The target is an S-adenosyl-L-methionine hydrolase from Colwellvirinae, or possibly one domain of it.

Target sequence: MKATIIFASAFRATNTEVENAHNSIIASQKLGALVNAPVQTCVGSWKEEGEEKASTELTFVAPVALKNIQAVADLFIKEYNQDAVLAVNPVDMSAHLINSDGSIVEIGTFQTISEEEAKASECYTYWQGKYWLAK

Its site combines strands bearing hydrophobic side chains with nearby loops and the N-terminus. The binder is a nanobody, and both chains are numbered sequentially, without an antibody numbering scheme.

Starting nanobody: QVQLQESGGGLVQAGGSLRLSCAASGYIDEDYALAWYRQAPGKEREFVAAITWELEPYYADSVKGRFTISRDNAKNTVYLQMNSLKPEDTAVYYCAARNVEELELYLYWGQGTQVTVSS

Structure prediction before any mutation:
């Protein structure tokens, strides 16, 4: 395996829209430098701890070489105060969360789901015109 | 661009063995992983095994230790040796290919081959 697909956001529900937009611009530039490649974007939906409802957030998508995974995770977790980043192995589509406490937790297989299932879960990725979830 | 043709399916008694083959044609290079998926009646298609150009194998937990995936890069062919078969392995088995260096996660699919394991 040459690379892992990382999904990560610089959004926080407690930030203003302007702060989230500014953070996203800067994070995109820093991520691009780390992976030395253009960064794609998609939409994520996530319910942060302490929030009653899930929020939609701009989400970055990039192939990340194994040697750079921790640096990319640290960018979002440490600099942008994220709880985790999502790592997907494109060979078997297995999915892991790299959490802020240093743990790496398997969360299933990253796969397409119906719009109905996405709405019910409130936790999903909208990417390439499809809804995705690890389950 | 990529076409996949499976063979080797059939009827086998529980505890028996089968070997599936899948020939890939079209453009396949070192960036492509080859894989097997299966779909039992009334269930969603599920991952079985995958192998990289570098011959690194990956298996679903349900088949680990019983199935062995292999790949012949010169022939663009992937194989699945299935041992100790159980009735729960009954499914249509699909060969698949994906460029794992691109963010487009599109799988090319074969037509499928039926494997039936009787008790």

Nothing here is measured in a laboratory: both the structures and the verdict on each mutation are computed predictions.

In the starting design, the nanobody's F47, A50, T52, Y58, R98 and V100 gather around the target stretch from P90 to M93. Further along CDR3, L103 and L105 rest on the target's strands. Each candidate is made from the best design so far and compared with it, and mutations always refer to the binder.

The first candidate, Y58→K/L105→F, shows a large decline in predicted affinity from the starting design. Beforehand, Y58 in CDR2 lies against target V91 and D92, while L105 sits among target I5, M93, W127 and W132. The mutant cannot be placed reliably, so its contacts are unknown. Lysine gives up a flat packing surface and phenylalanine needs more room than leucine, so either could be responsible.

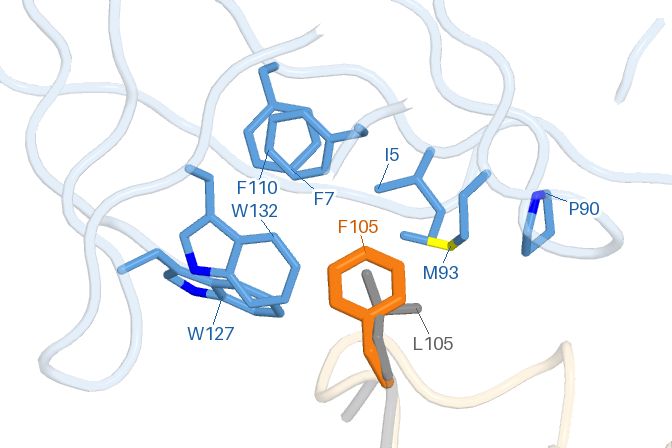
L105→F among target I5, M93, W127 and W132, with the old side chain gray, the new one orange and target residues blue. Each close-up shows one of several predicted models, with close polar atoms joined by dashes; a bond that most other predictions lack is treated as absent in the text.

Once A50→D/E56→D/L105→Y is introduced, the modelled interaction weakens greatly. In CDR2, A50 originally touches target V91, whereas E56 has no consistent partner. No dependable complex emerges afterward. Plausibly, a charge beside the valine is costly, as is a large, hydroxyl-bearing ring in the hydrophobic space that L105 fills.

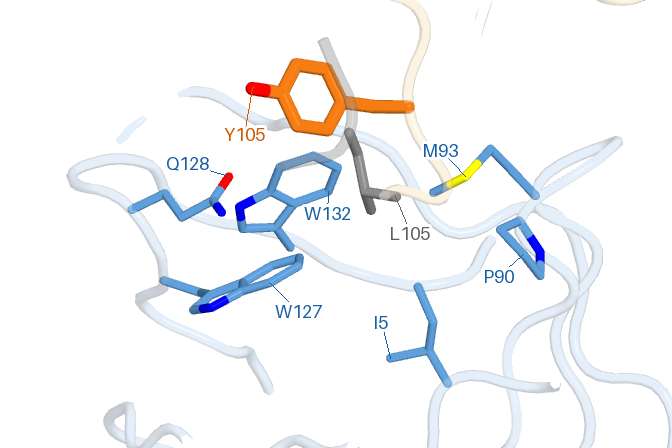
L105→Y laid onto the earlier pose, near target I5, M93, W127 and W132.

With Y58→L/E101→Q/L103→Y, the binder is predicted to underperform the starting design by a wide margin. In CDR3, E101 only grazes target K2 and A3, but L103 lies against target I5, Q40, V61, A62 and P63. The new binding geometry is uncertain. Tyrosine may crowd that surface, and leucine at 58 may cover target V91 and D92 less well than a ring does.

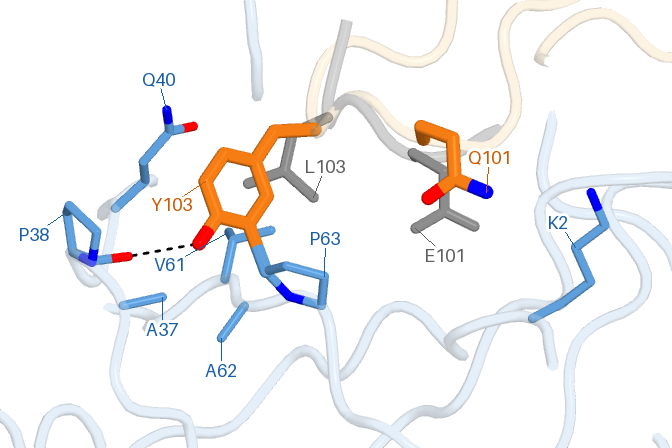
L103→Y and E101→Q, with target K2, Q40, V61 and P63.

For Y58→F/E101→K, predicted affinity declines, and again no trustworthy placement is found. Phenylalanine keeps the ring that meets target V91 and D92 but lacks the hydroxyl. Lysine at 101 reverses a charge near target K2 and might repel it. The two effects cannot be separated.

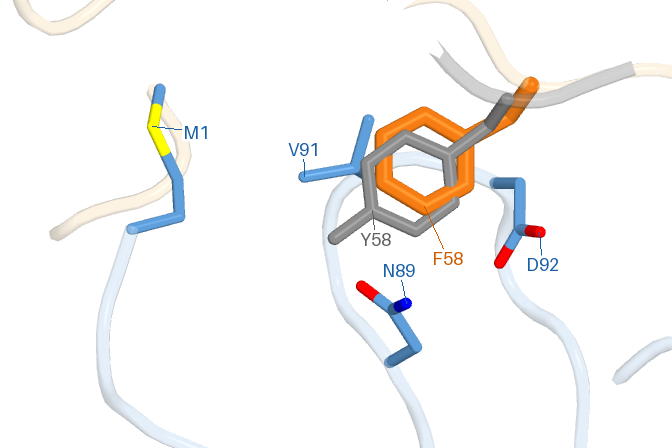
Y58→F beside target N89, V91 and D92.

Introducing R98→V/L103→Y/L105→I sharply weakens the computed interaction. R98 in CDR3 hydrogen-bonds to the backbone of target P90 and leans on target M93. A valine side chain cannot make that bond, and both strand-facing leucines change shape at the same time. Without a credible complex, these remain possible causes. The starting design is still the best so far.

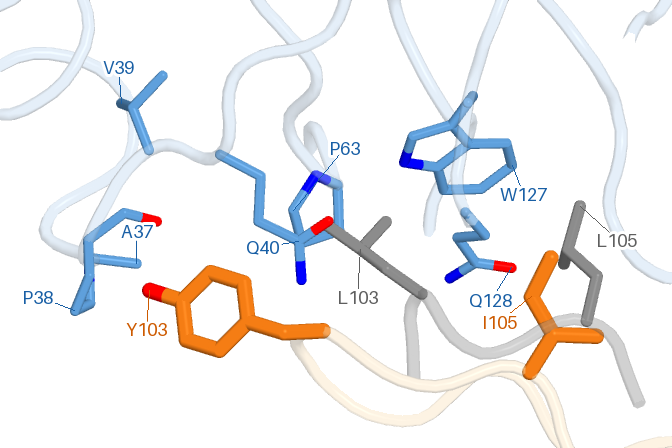
L103→Y and L105→I laid onto the earlier pose, near target Q40, P63, W127 and Q128.

Carrying E101→Q/E104→D/Y106→D, the binder is predicted to outperform the starting design. Q101 now rests on target M1 and hydrogen-bonds to its backbone. D104, like the glutamate before it, only brushes target Q128. D106 forms a salt bridge with target K130, where tyrosine had no lasting contact, and binder L105 also reaches target F110. The new polar pairings are a reasonable explanation, although no single mutation can take the credit. All three are carried forward.

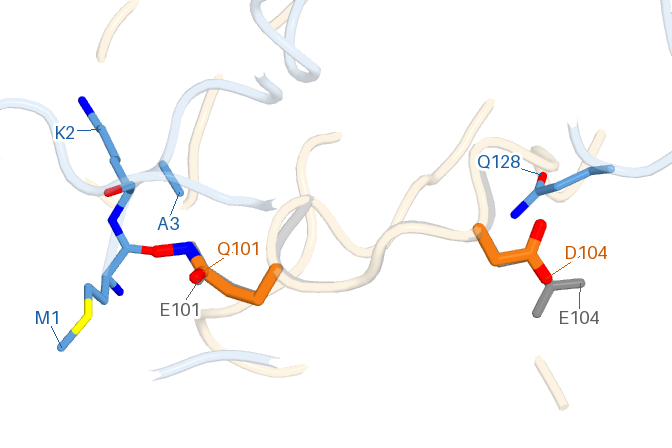
E101→Q and E104→D, with target M1, K2, A3 and Q128.

The affinity prediction for Q101→V/E102→T is an improvement over the best design so far. Position 101 trades its hydrogen bond to target M1 for packing against target K2, whose long hydrocarbon stem can suit a valine. Position 102 has no stable contact before or after. Meanwhile, binder E56 loses a salt bridge with target K2, and binder L105 loses touch with target F110. These contacts do not readily explain the gain. Both mutations are kept.

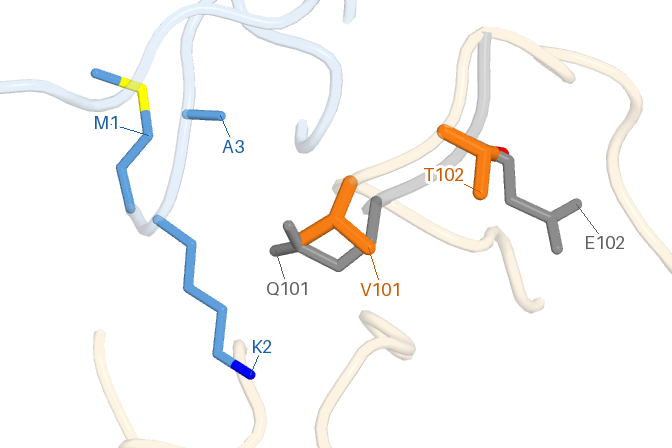
Q101→V and E102→T near target M1, K2 and A3.

Once L103→E is introduced, the predicted interaction strengthens. Glutamate retains the leucine's packing against target Q40, V61 and W127 but gives up I5, A62 and P63, and its backbone hydrogen bond moves from target Q128 to W127. Its neighbours adjust too: R98 settles against target P90, D104 hydrogen-bonds to target Q128, and L105 exchanges target I5 for F110.

As a lone mutation, L103→E accounts for the gain, and it is carried forward. Glutamate can pack through its methylene groups while its charged tip stays solvated, and the benefit may come from how the whole loop reseats.

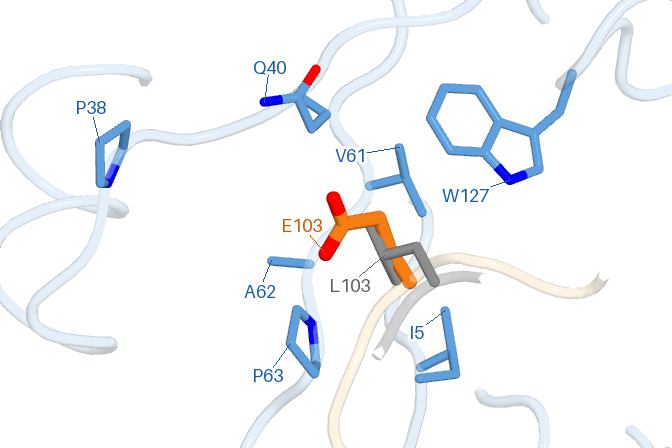
L103→E among target I5, Q40, V61, P63 and W127.

The candidate E54→Y/L105→F is expected to underperform the best design so far. E54 in CDR2 has a salt bridge with target K2, whereas tyrosine scarcely reaches target M1. F105 keeps the leucine's partners, target M93, F110, W127 and W132, and adds I5, F7 and V88, but its backbone no longer bonds to target Q128. Broader packing does not guarantee a better interface: here the lost polar interactions may outweigh it.

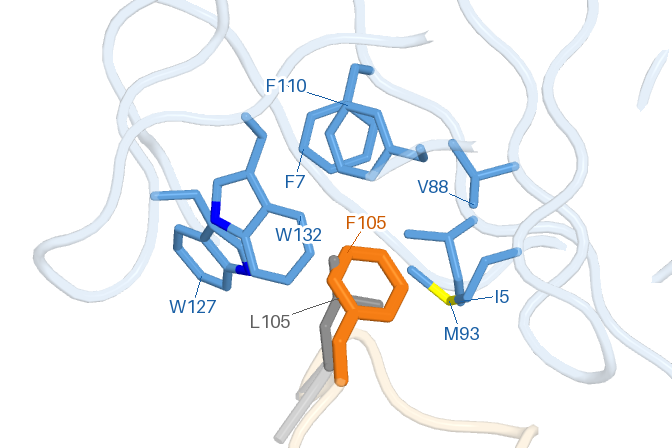
L105→F among target I5, F7, V88, M93, F110, W127 and W132.

Predicted affinity for V101→L/L105→R falls far below that of the best design so far, and the complex is no longer well defined. Leucine is a modest enlargement of the valine that touches target K2. Arginine is the likelier culprit, since it would bring a charge among target M93, F110, W127 and W132, but this pair does not isolate it.

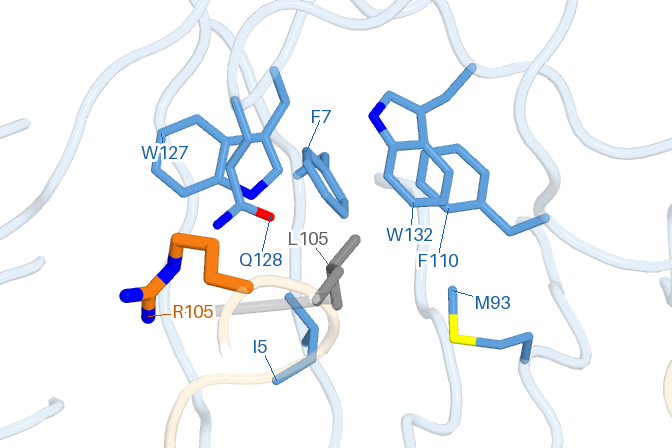
L105→R laid onto the earlier pose, among target M93, F110, W127 and W132.

With T102→W in place, the modelled interaction becomes much weaker. Threonine only skims target I5 and P63, and the tryptophan variant has no reliable placement. The large indole may not fit, or may distort CDR3. A position with little contact is therefore not necessarily free to take any side chain.

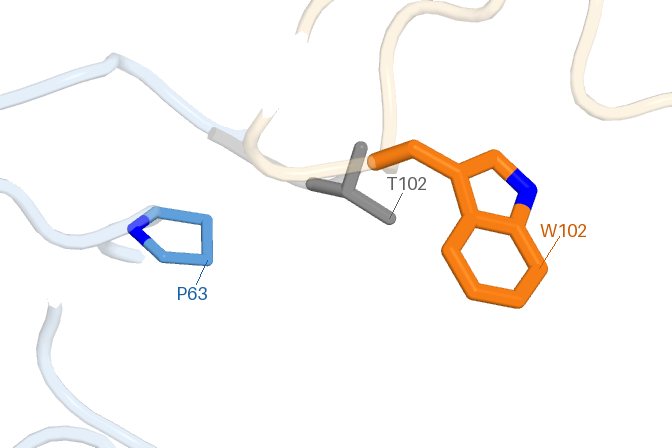
T102→W beside target P63.

Assessed alone, Y58→E leaves the binder far behind the best design so far in predicted binding. Tyrosine covers target V91 and D92, while the mutant's contacts cannot be established. Glutamate removes the ring and would put a negative charge near target D92. Lysine, leucine and phenylalanine at 58 also appear in poorer candidates, which fits a preference for tyrosine, although each comes with other mutations.

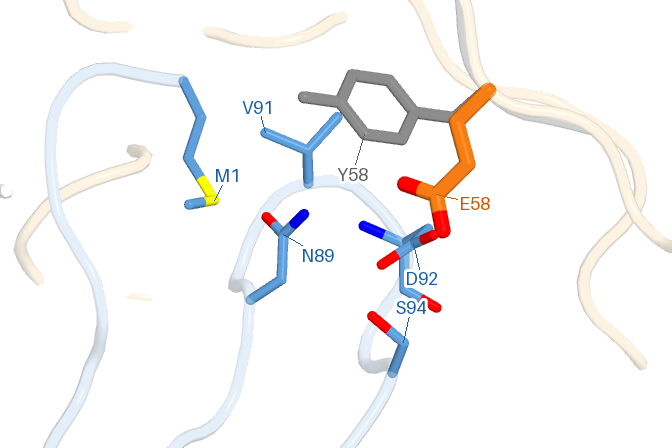
Y58→E laid onto the earlier pose, near target N89, V91, D92 and S94.

For R98→S, computed affinity shows a large decline. Serine still hydrogen-bonds to the backbone of target P90, but the arginine's packing against target P90 and M93 disappears. Elsewhere, binder E44 gains a salt bridge with target K135, and binder E103 touches target I5 and bonds to target Q40, without making up the loss. This suggests that arginine's long side chain matters beyond the hydrogen bond it supplies.

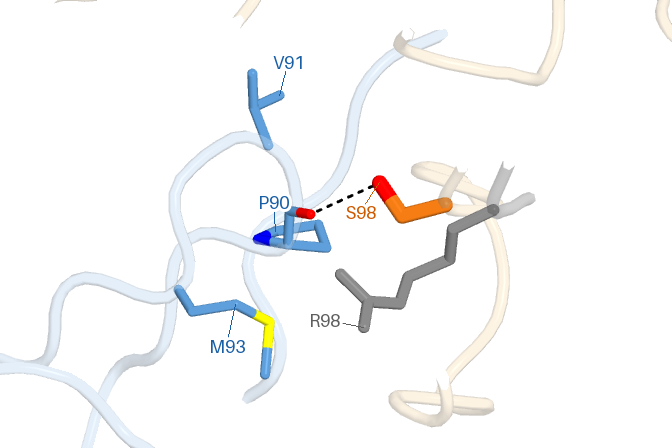
R98→S beside target P90, V91 and M93.

Once E30→D/E54→D/V100→E is introduced, the predicted interaction weakens. D30 in CDR1 keeps a backbone hydrogen bond to target K2 and adds a salt bridge, while the shortened D54 loses its own bridge to that lysine. E100 preserves the valine's packing against target P90 and V91, and also touches target K2 and bonds to its backbone. The contacts alone do not settle the cause. The lost bridge, or a carboxylate against a nonpolar loop, may cost more than the additions return.

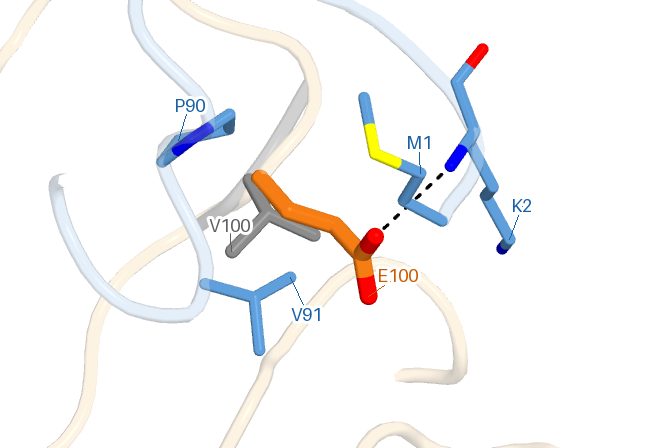
V100→E with target M1, K2, P90 and V91.

With D31→E/L105→N, the binder is predicted to underperform the best design so far by a long way. D31 in CDR1 forms a salt bridge with target K2, and L105 occupies the target's aromatic patch. The mutant's position on the target is unresolved. Glutamate keeps the charge but alters its reach, while asparagine puts a polar amide in place of leucine's hydrocarbon, probably the more damaging change.

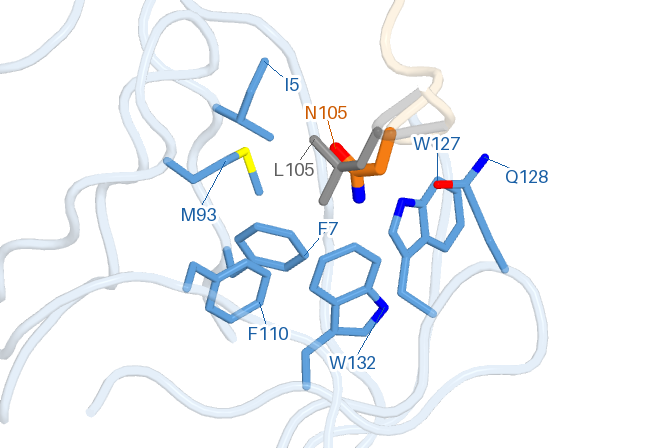
L105→N laid onto the earlier pose, among target M93, F110, W127 and W132.

The best design overall is the candidate that adds L103→E. It differs from the start by E101→V/E102→T/L103→E/E104→D/Y106→D, all in CDR3. Its interface is confidently modelled, and its predicted binding is far better than that of the starting design.

Final nanobody: QVQLQESGGGLVQAGGSLRLSCAASGYIDEDYALAWYRQAPGKEREFVAAITWELEPYYADSVKGRFTISRDNAKNTVYLQMNSLKPEDTAVYYCAARNVVTEDLDLYWGQGTQVTVSS

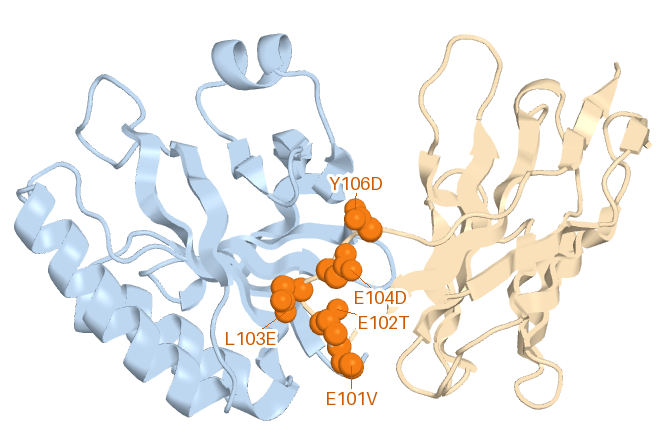
The whole final complex, with the target pale blue, the binder pale orange and side chains that differ from the start as orange spheres.

Against the target stretch from P90 to M93, the predictions favor tyrosine at binder position 58 and arginine at 98, each supported by a single-mutation comparison, with F47, A50, T52 and V100 packing alongside. For the patch formed by target M93, F110, W127 and W132, they favor leucine at 105. Every candidate replacing it fares worse, though always with other mutations present. Nearby, glutamate is preferred to leucine at 103.

Around these packing contacts, the favored design offers acidic side chains: D31 and E54 for target K2, D104 for target Q128, and D106 for target K130. It keeps compact residues at 101 and 102. The predictions argue directly against glutamate at 58, serine at 98 and tryptophan at 102, and more tentatively against polar, charged or aromatic side chains at 105 and the loss of the salt bridge from 54.